Substitutions in an antibody Fv against a Thioclava lysozyme inhibitor domain

A glutamate projects from a strand of the target into the antibody light chain, where histidine and arginine side chains meet it. It belongs to an acidic surface on a C-type lysozyme inhibitor domain-containing protein from an unclassified Thioclava. All structures and effects here are computed, so a prediction, not an assay, decides each outcome.

Target sequence, possibly one domain of the protein: MLTATYHCERGAEVHAAYLNDTDPQRAVVFLQGRLVVMSHIRSADGAKYAEDGEGEAGYVWWTRGAQAMLDWIAEDGEVQPLLRACRQE

Starting Fv: VH: QVQLVQSGAEVKKPGASVKVSCKASGYIFGGNVMHWVRQAPGQGLEYMGWIKRNDGETNYAQKFQGRVTMTRDTSISTVYMEVRRLRSDDTAVYYCATTLAGDSVWGQGTLVTVSS VL: DIVMTQSPSSLSASVGDRVTITCRASQNVGNRLHWYQHEPGKAPKLLIYAASSLQGGVTSRFSGSGSGTDFTLTISTLQPEDFATYYCLQGYSDPRTFGGGTKVDIK

HC and LC mark the binder's heavy and light chains, and residues without a chain label are the target's. Numbering is sequential along each chain, not by an antibody scheme.

The first mutant is LC Ala50→Leu, in CDR-L2, where the alanine rests against Pro81. If this substitution is made, binding is likely to be far poorer than for the starting design. The model cannot place the mutant reliably on the target. Possibly the space against the proline fits a methyl group but not a branched side chain.

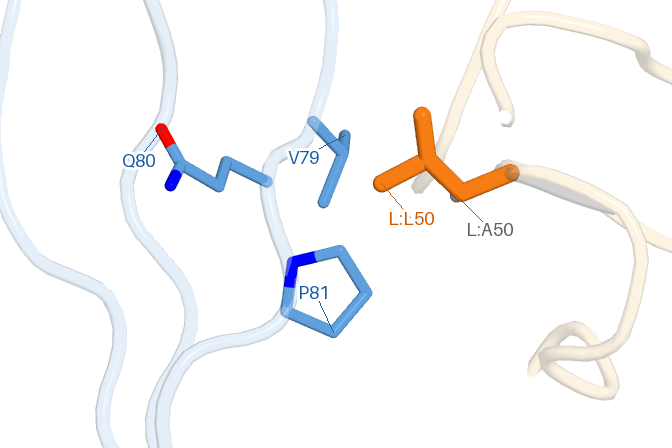
LC Ala50→Leu is laid onto the earlier pose near Val79, Gln80 and Pro81, with the old side chain gray, the new one orange and target residues blue. Only one of the repeated predictions is pictured each time, with dashes for its possible hydrogen bonds; the description keeps to bonds found in a majority of the models.

LC Arg32→Phe replaces a CDR-L1 arginine that forms a salt bridge with Asp76 and lies against Glu78. In the prediction, this renders the binder neither appreciably more nor less potent, and the starting design stays. The phenylalanine keeps the Glu78 packing without the salt bridge, suggesting that this charge pair is dispensable.

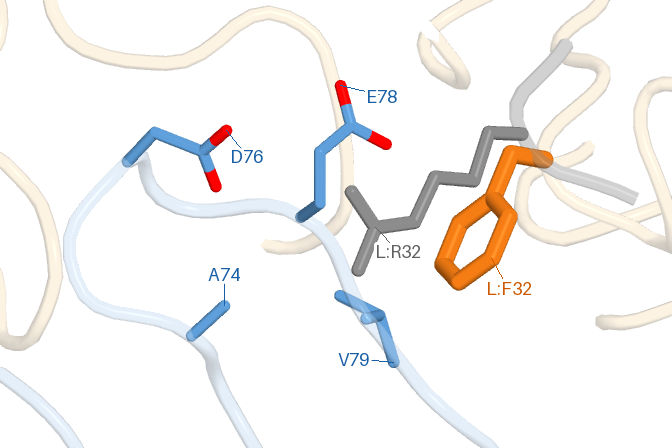
LC Arg32→Phe is shown with Ala74, Asp76, Glu78 and Val79.

HC Ala101→Ser adds a hydroxyl to a CDR-H3 residue that touches Val79. The predicted outcome is a gain of affinity. The serine hydrogen-bonds to the Val79 backbone, while HC Tyr27 loses contact with Ile41. The hydroxyl probably satisfies an exposed backbone group on the strand with little added bulk. This mutant becomes the running best.

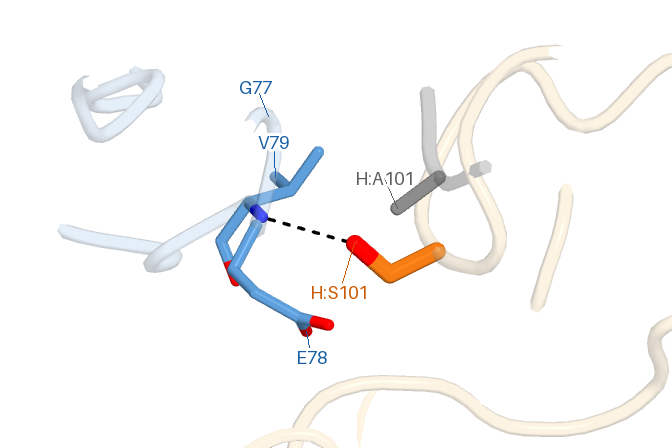
HC Ala101→Ser is shown with Gly77, Glu78 and Val79.

LC Tyr49→His comes with LC Ser52→Gln. The framework tyrosine leans on Val79, and the CDR-L2 serine has no steady partner. With the running best as reference, predicted affinity decreases. The histidine still meets Val79 and the glutamine finds no lasting contact, but the pose shifts. LC Ser53 loses its hydrogen bond to Arg84, while HC Tyr27 regains Ile41 and HC Thr99 bonds to the Gly77 backbone. Neither substitution can be blamed alone, and neither is kept.

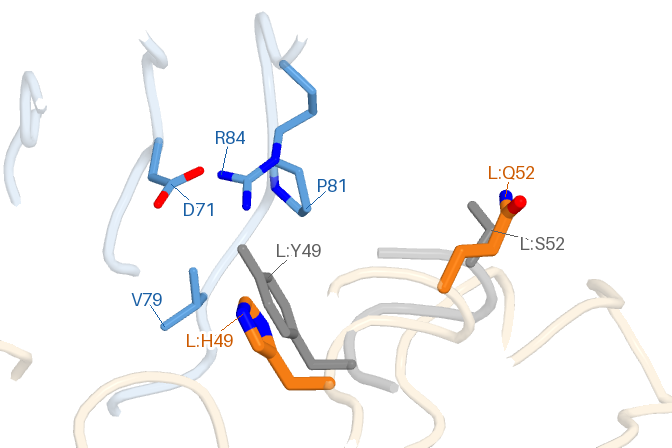
LC Tyr49→His and LC Ser52→Gln are shown with Asp71, Val79, Pro81 and Arg84.

LC Gly91→Lys puts a long, charged side chain in CDR-L3, where the glycine only grazes Asp76 and Glu78. It is worth a look because it greatly impairs predicted binding despite those nearby acids. No dependable pose emerges. The lysine may lack room, or the loop may need the flexibility of glycine.

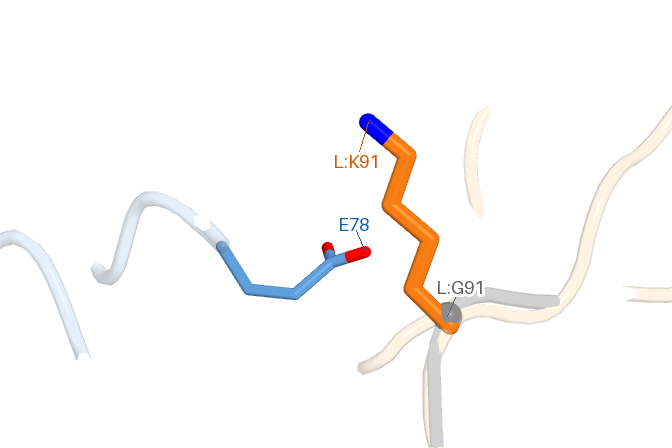
LC Gly91→Lys is laid onto the earlier pose beside Glu78.

The next mutant combines HC Thr99→Asn and LC Tyr49→Lys. The CDR-H3 threonine brushes Gly77, and the tyrosine sits on Val79. If both are made, binding is likely to be much poorer. The complex is too uncertain to yield contacts, and the two effects cannot be separated here.

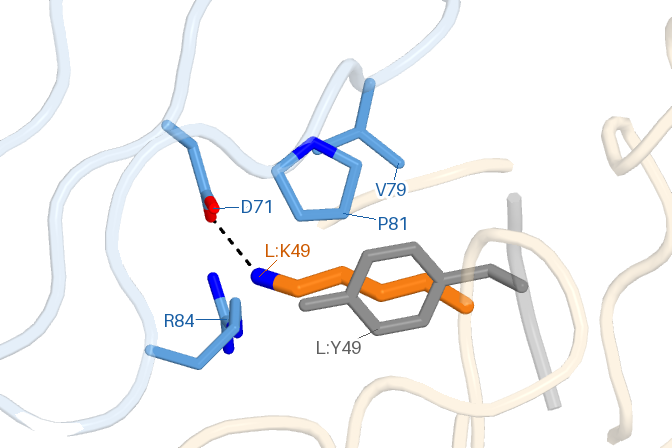
LC Tyr49→Lys, one of the pair, is shown with Asp71, Val79, Pro81 and Arg84.

LC His34→Met removes a CDR-L1 histidine that hydrogen-bonds to Glu78. This is predicted to render the binder far less potent, and no convincing placement is found. Methionine cannot donate that hydrogen bond, so the carboxylate is plausibly left short of a partner.

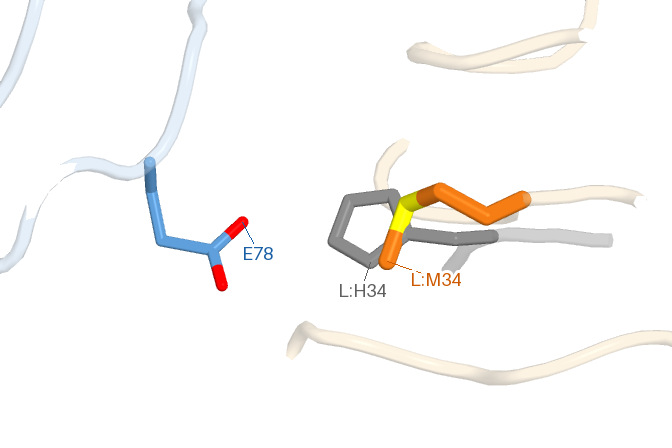
LC His34→Met is shown with Glu78.

HC Gly30→Arg lies in CDR-H1, where the glycine makes only faint contact with Ile73 and Gly77. The prediction is a gain of affinity. The arginine hydrogen-bonds to the backbone of Glu51, Gly53, Gly55 and Ala57, and lies along Glu56, Ala57 and Ile73. HC Phe29 moves from Val60 and Ile73 to Ser39 and Ile41, LC Tyr49 picks up Asp71, and LC Arg96 loses its Asp76 salt bridge. The likely benefit is that the guanidinium group gathers the exposed carbonyls of a glycine-rich, acidic loop. This mutant becomes the running best.

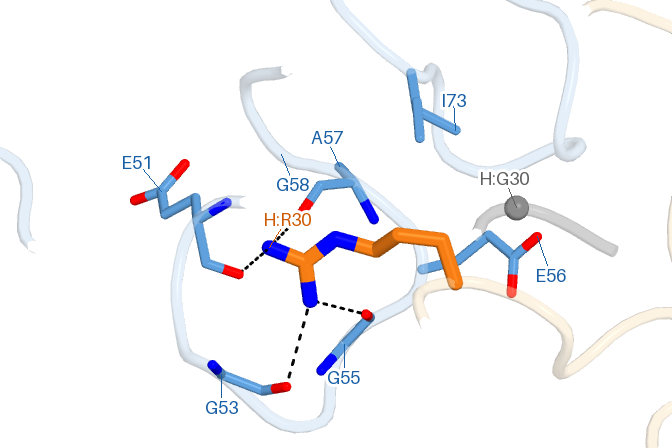
HC Gly30→Arg is shown with Glu51, Gly53, Gly55, Glu56, Ala57, Gly58 and Ile73.

LC Asn31→Arg changes a CDR-L1 residue at the fringe of Gln80 and Pro81. Against the running best, computed affinity decreases sharply. The arginine finds no steady partner and the binder shifts. New contacts form at HC Arg30 and HC Asn32, but HC Phe29 leaves Ser39, LC Tyr49 stops packing against Asp71, and LC Arg96 loses its bond to the Asp76 backbone. The longer side chain may unsettle the light chain's seating.

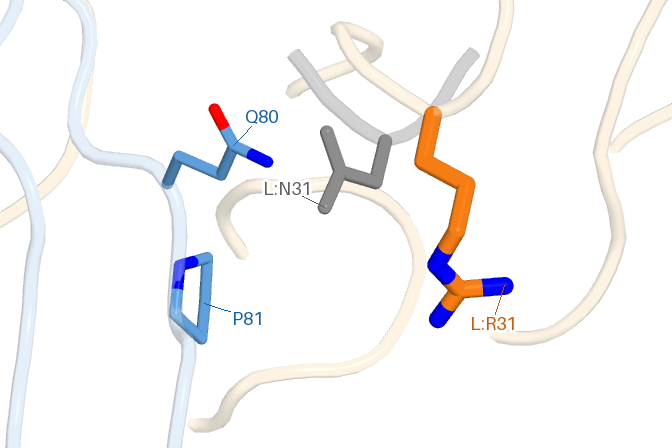
LC Asn31→Arg is shown with Gln80 and Pro81.

LC Tyr49→Lys is now made alone. In the running best, the tyrosine hydrogen-bonds to Asp71 and Arg84 and packs against Asp71 and Val79. The mutant merits attention because it severely impairs modelled binding even though the lysine forms a salt bridge with Asp71 and still touches Val79. The pose shifts, and HC Arg30 loses its bonds to Glu51 and Gly53, with new contacts elsewhere evidently not compensating. A charge pair seems a poor replacement for the ring and its hydroxyl.

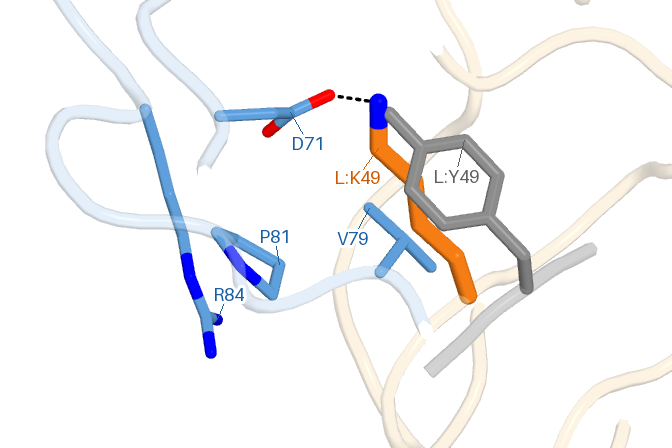
LC Tyr49→Lys is shown with Asp71, Val79, Pro81 and Arg84.

LC Gln55→Asp alters a CDR-L2 residue that skims Lys48 and Trp62. If it is made, binding is likely to be comparable, so the running best stands. The aspartate only brushes Trp62 and does not pair with Lys48. HC Arg30 loses its Glu56 packing and its bonds to Glu51 and Gly53, which suggests that losing those bonds does not by itself explain the previous result.

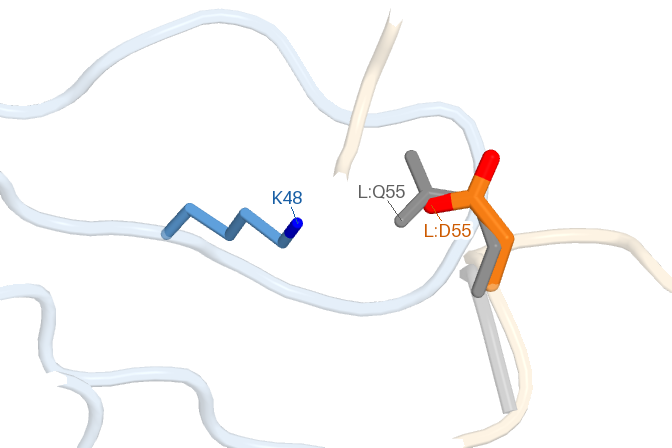
LC Gln55→Asp is shown with Lys48.

HC Gly31→Arg and HC Val33→His are made together in CDR-H1. Both old residues lightly touch Glu56, and the valine also grazes Asp76. The pair renders the binder more potent in the prediction. The arginine bonds to the Gly77 backbone, and the histidine bonds to Glu56 and rests on Asp76. HC Phe29 gains Glu51, while HC Arg30 leaves Ile73. The new donors plausibly help by engaging both acidic loops, though this mutant cannot apportion the credit. Both enter the running best.

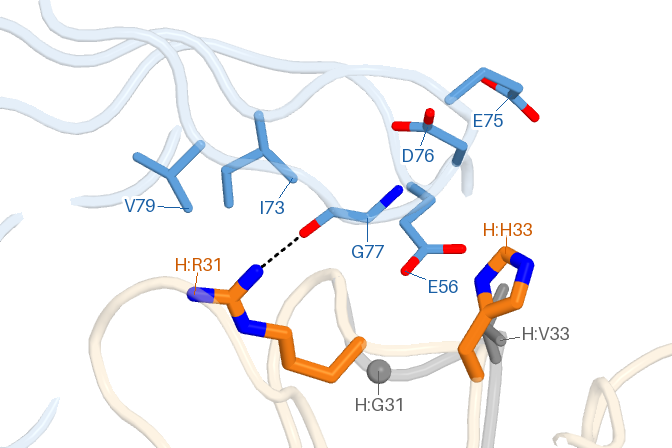
HC Gly31→Arg and HC Val33→His are shown with Glu56, Ile73, Glu75, Asp76, Gly77 and Val79.

LC Gly56→Pro replaces a CDR-L2 glycine just within reach of Asp45 and Trp62. The predicted outcome is essentially no change in affinity. The proline settles against Trp62, but this peripheral contact apparently adds little, and it is not carried forward.

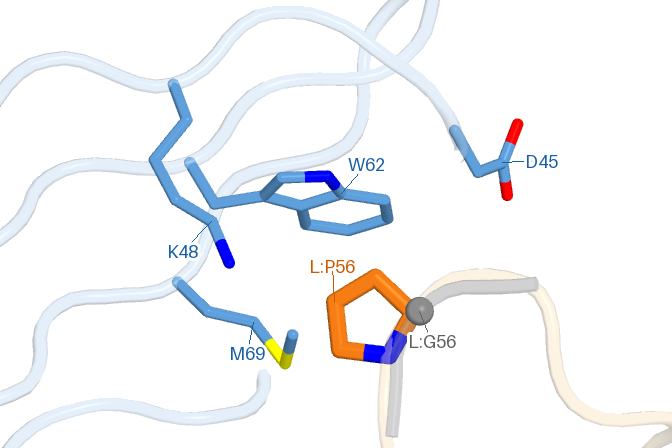
LC Gly56→Pro is shown with Asp45, Lys48, Trp62 and Met69.

LC His34→Leu is paired with LC Leu54→Val. The histidine bonds to Glu78, and the CDR-L2 leucine scarcely meets Trp62. Relative to the running best, predicted affinity decreases. LC Leu34 hardly reaches Glu78 and LC Val54 has no steady contact, while HC Arg31 gains Ile73. The missing Glu78 bond is the likelier cause, given the methionine mutant, but the valine may contribute.

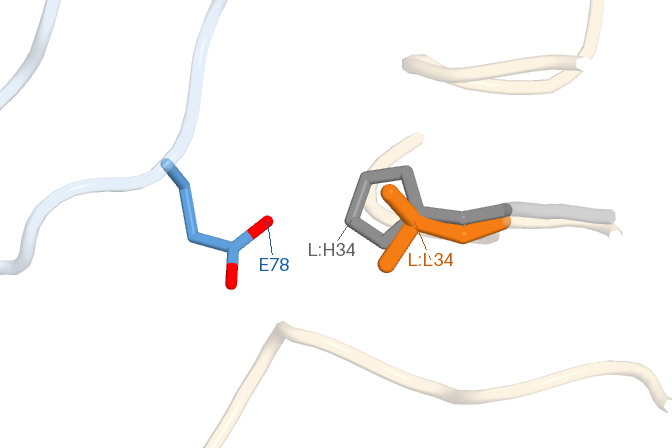
LC His34→Leu, one of the pair, is shown with Glu78.

LC Asn31→Glu revisits the asparagine bordering Gln80 and Pro81. It is worth a look because predicted binding hardly moves despite a new salt bridge to Arg84. That arginine also gains a hydrogen bond from LC Ser52 but loses the one with LC Tyr49, so it may simply be trading partners. The running best is unchanged.

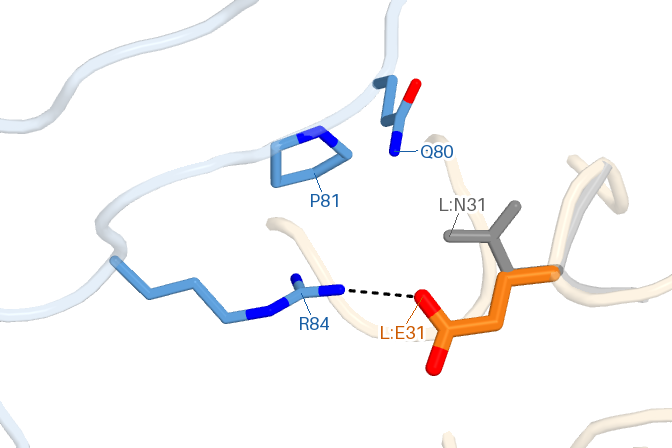
LC Asn31→Glu is shown with Gln80, Pro81 and Arg84.

HC His33→Val restores the original residue while keeping HC Arg31. The histidine bonds to Glu56 and lies against Asp76. If this reversion is made, binding is likely to be poorer. The valine touches Glu56 and bonds to it through its own backbone, but the Asp76 packing is gone. This isolates a contribution from the histidine, probably because its polar ring spans both loops, and HC His33 stays.

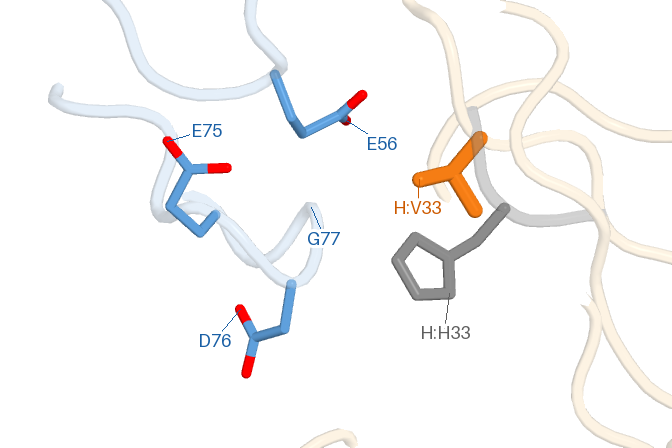
HC His33→Val is shown with Glu56, Glu75, Asp76 and Gly77.

The overall best design carries HC Gly30→Arg, HC Gly31→Arg, HC Val33→His and HC Ala101→Ser on an unchanged light chain. It is predicted to bind far better than the start, with a confidently modelled interface.

Final Fv: VH: QVQLVQSGAEVKKPGASVKVSCKASGYIFRRNHMHWVRQAPGQGLEYMGWIKRNDGETNYAQKFQGRVTMTRDTSISTVYMEVRRLRSDDTAVYYCATTLSGDSVWGQGTLVTVSS VL: DIVMTQSPSSLSASVGDRVTITCRASQNVGNRLHWYQHEPGKAPKLLIYAASSLQGGVTSRFSGSGSGTDFTLTISTLQPEDFATYYCLQGYSDPRTFGGGTKVDIK

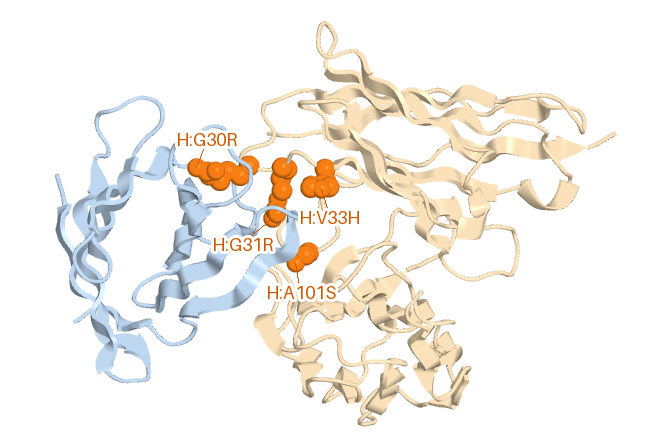
The whole final complex is shown with the target pale blue, the binder pale orange and the side chains that differ from the start as orange spheres.

The predictions favor hydrogen-bond donors that reach this target's exposed backbone and acidic loops. That means arginine at HC 30 for the backbone from Glu51 to Ala57, histidine at HC 33 between Glu56 and Asp76, and a small hydroxyl at HC 101 for the Val79 backbone. HC Arg31 bonds to Gly77, though its separate value is unknown. HC Phe29 against Ile41, Ala50 and Glu51, HC Asp103 with Lys48, LC Ser53 with Arg84, and LC Arg96 with Glu78 also belong to the modelled interface but are untested.

On the light chain, the predictions favor keeping histidine at LC 34 for Glu78, tyrosine at LC 49 across Asp71, Val79 and Arg84, and small residues at LC 50 and LC 91. LC 32, LC 55 and LC 56 tolerate the substitutions tried, and LC 31 accepts glutamate. They argue against nonpolar side chains at LC 34, bulk at LC 50, and positive charge at LC 31, LC 49 or LC 91. Even on this acidic surface, a basic side chain appears to help only where it has room and a partner within reach.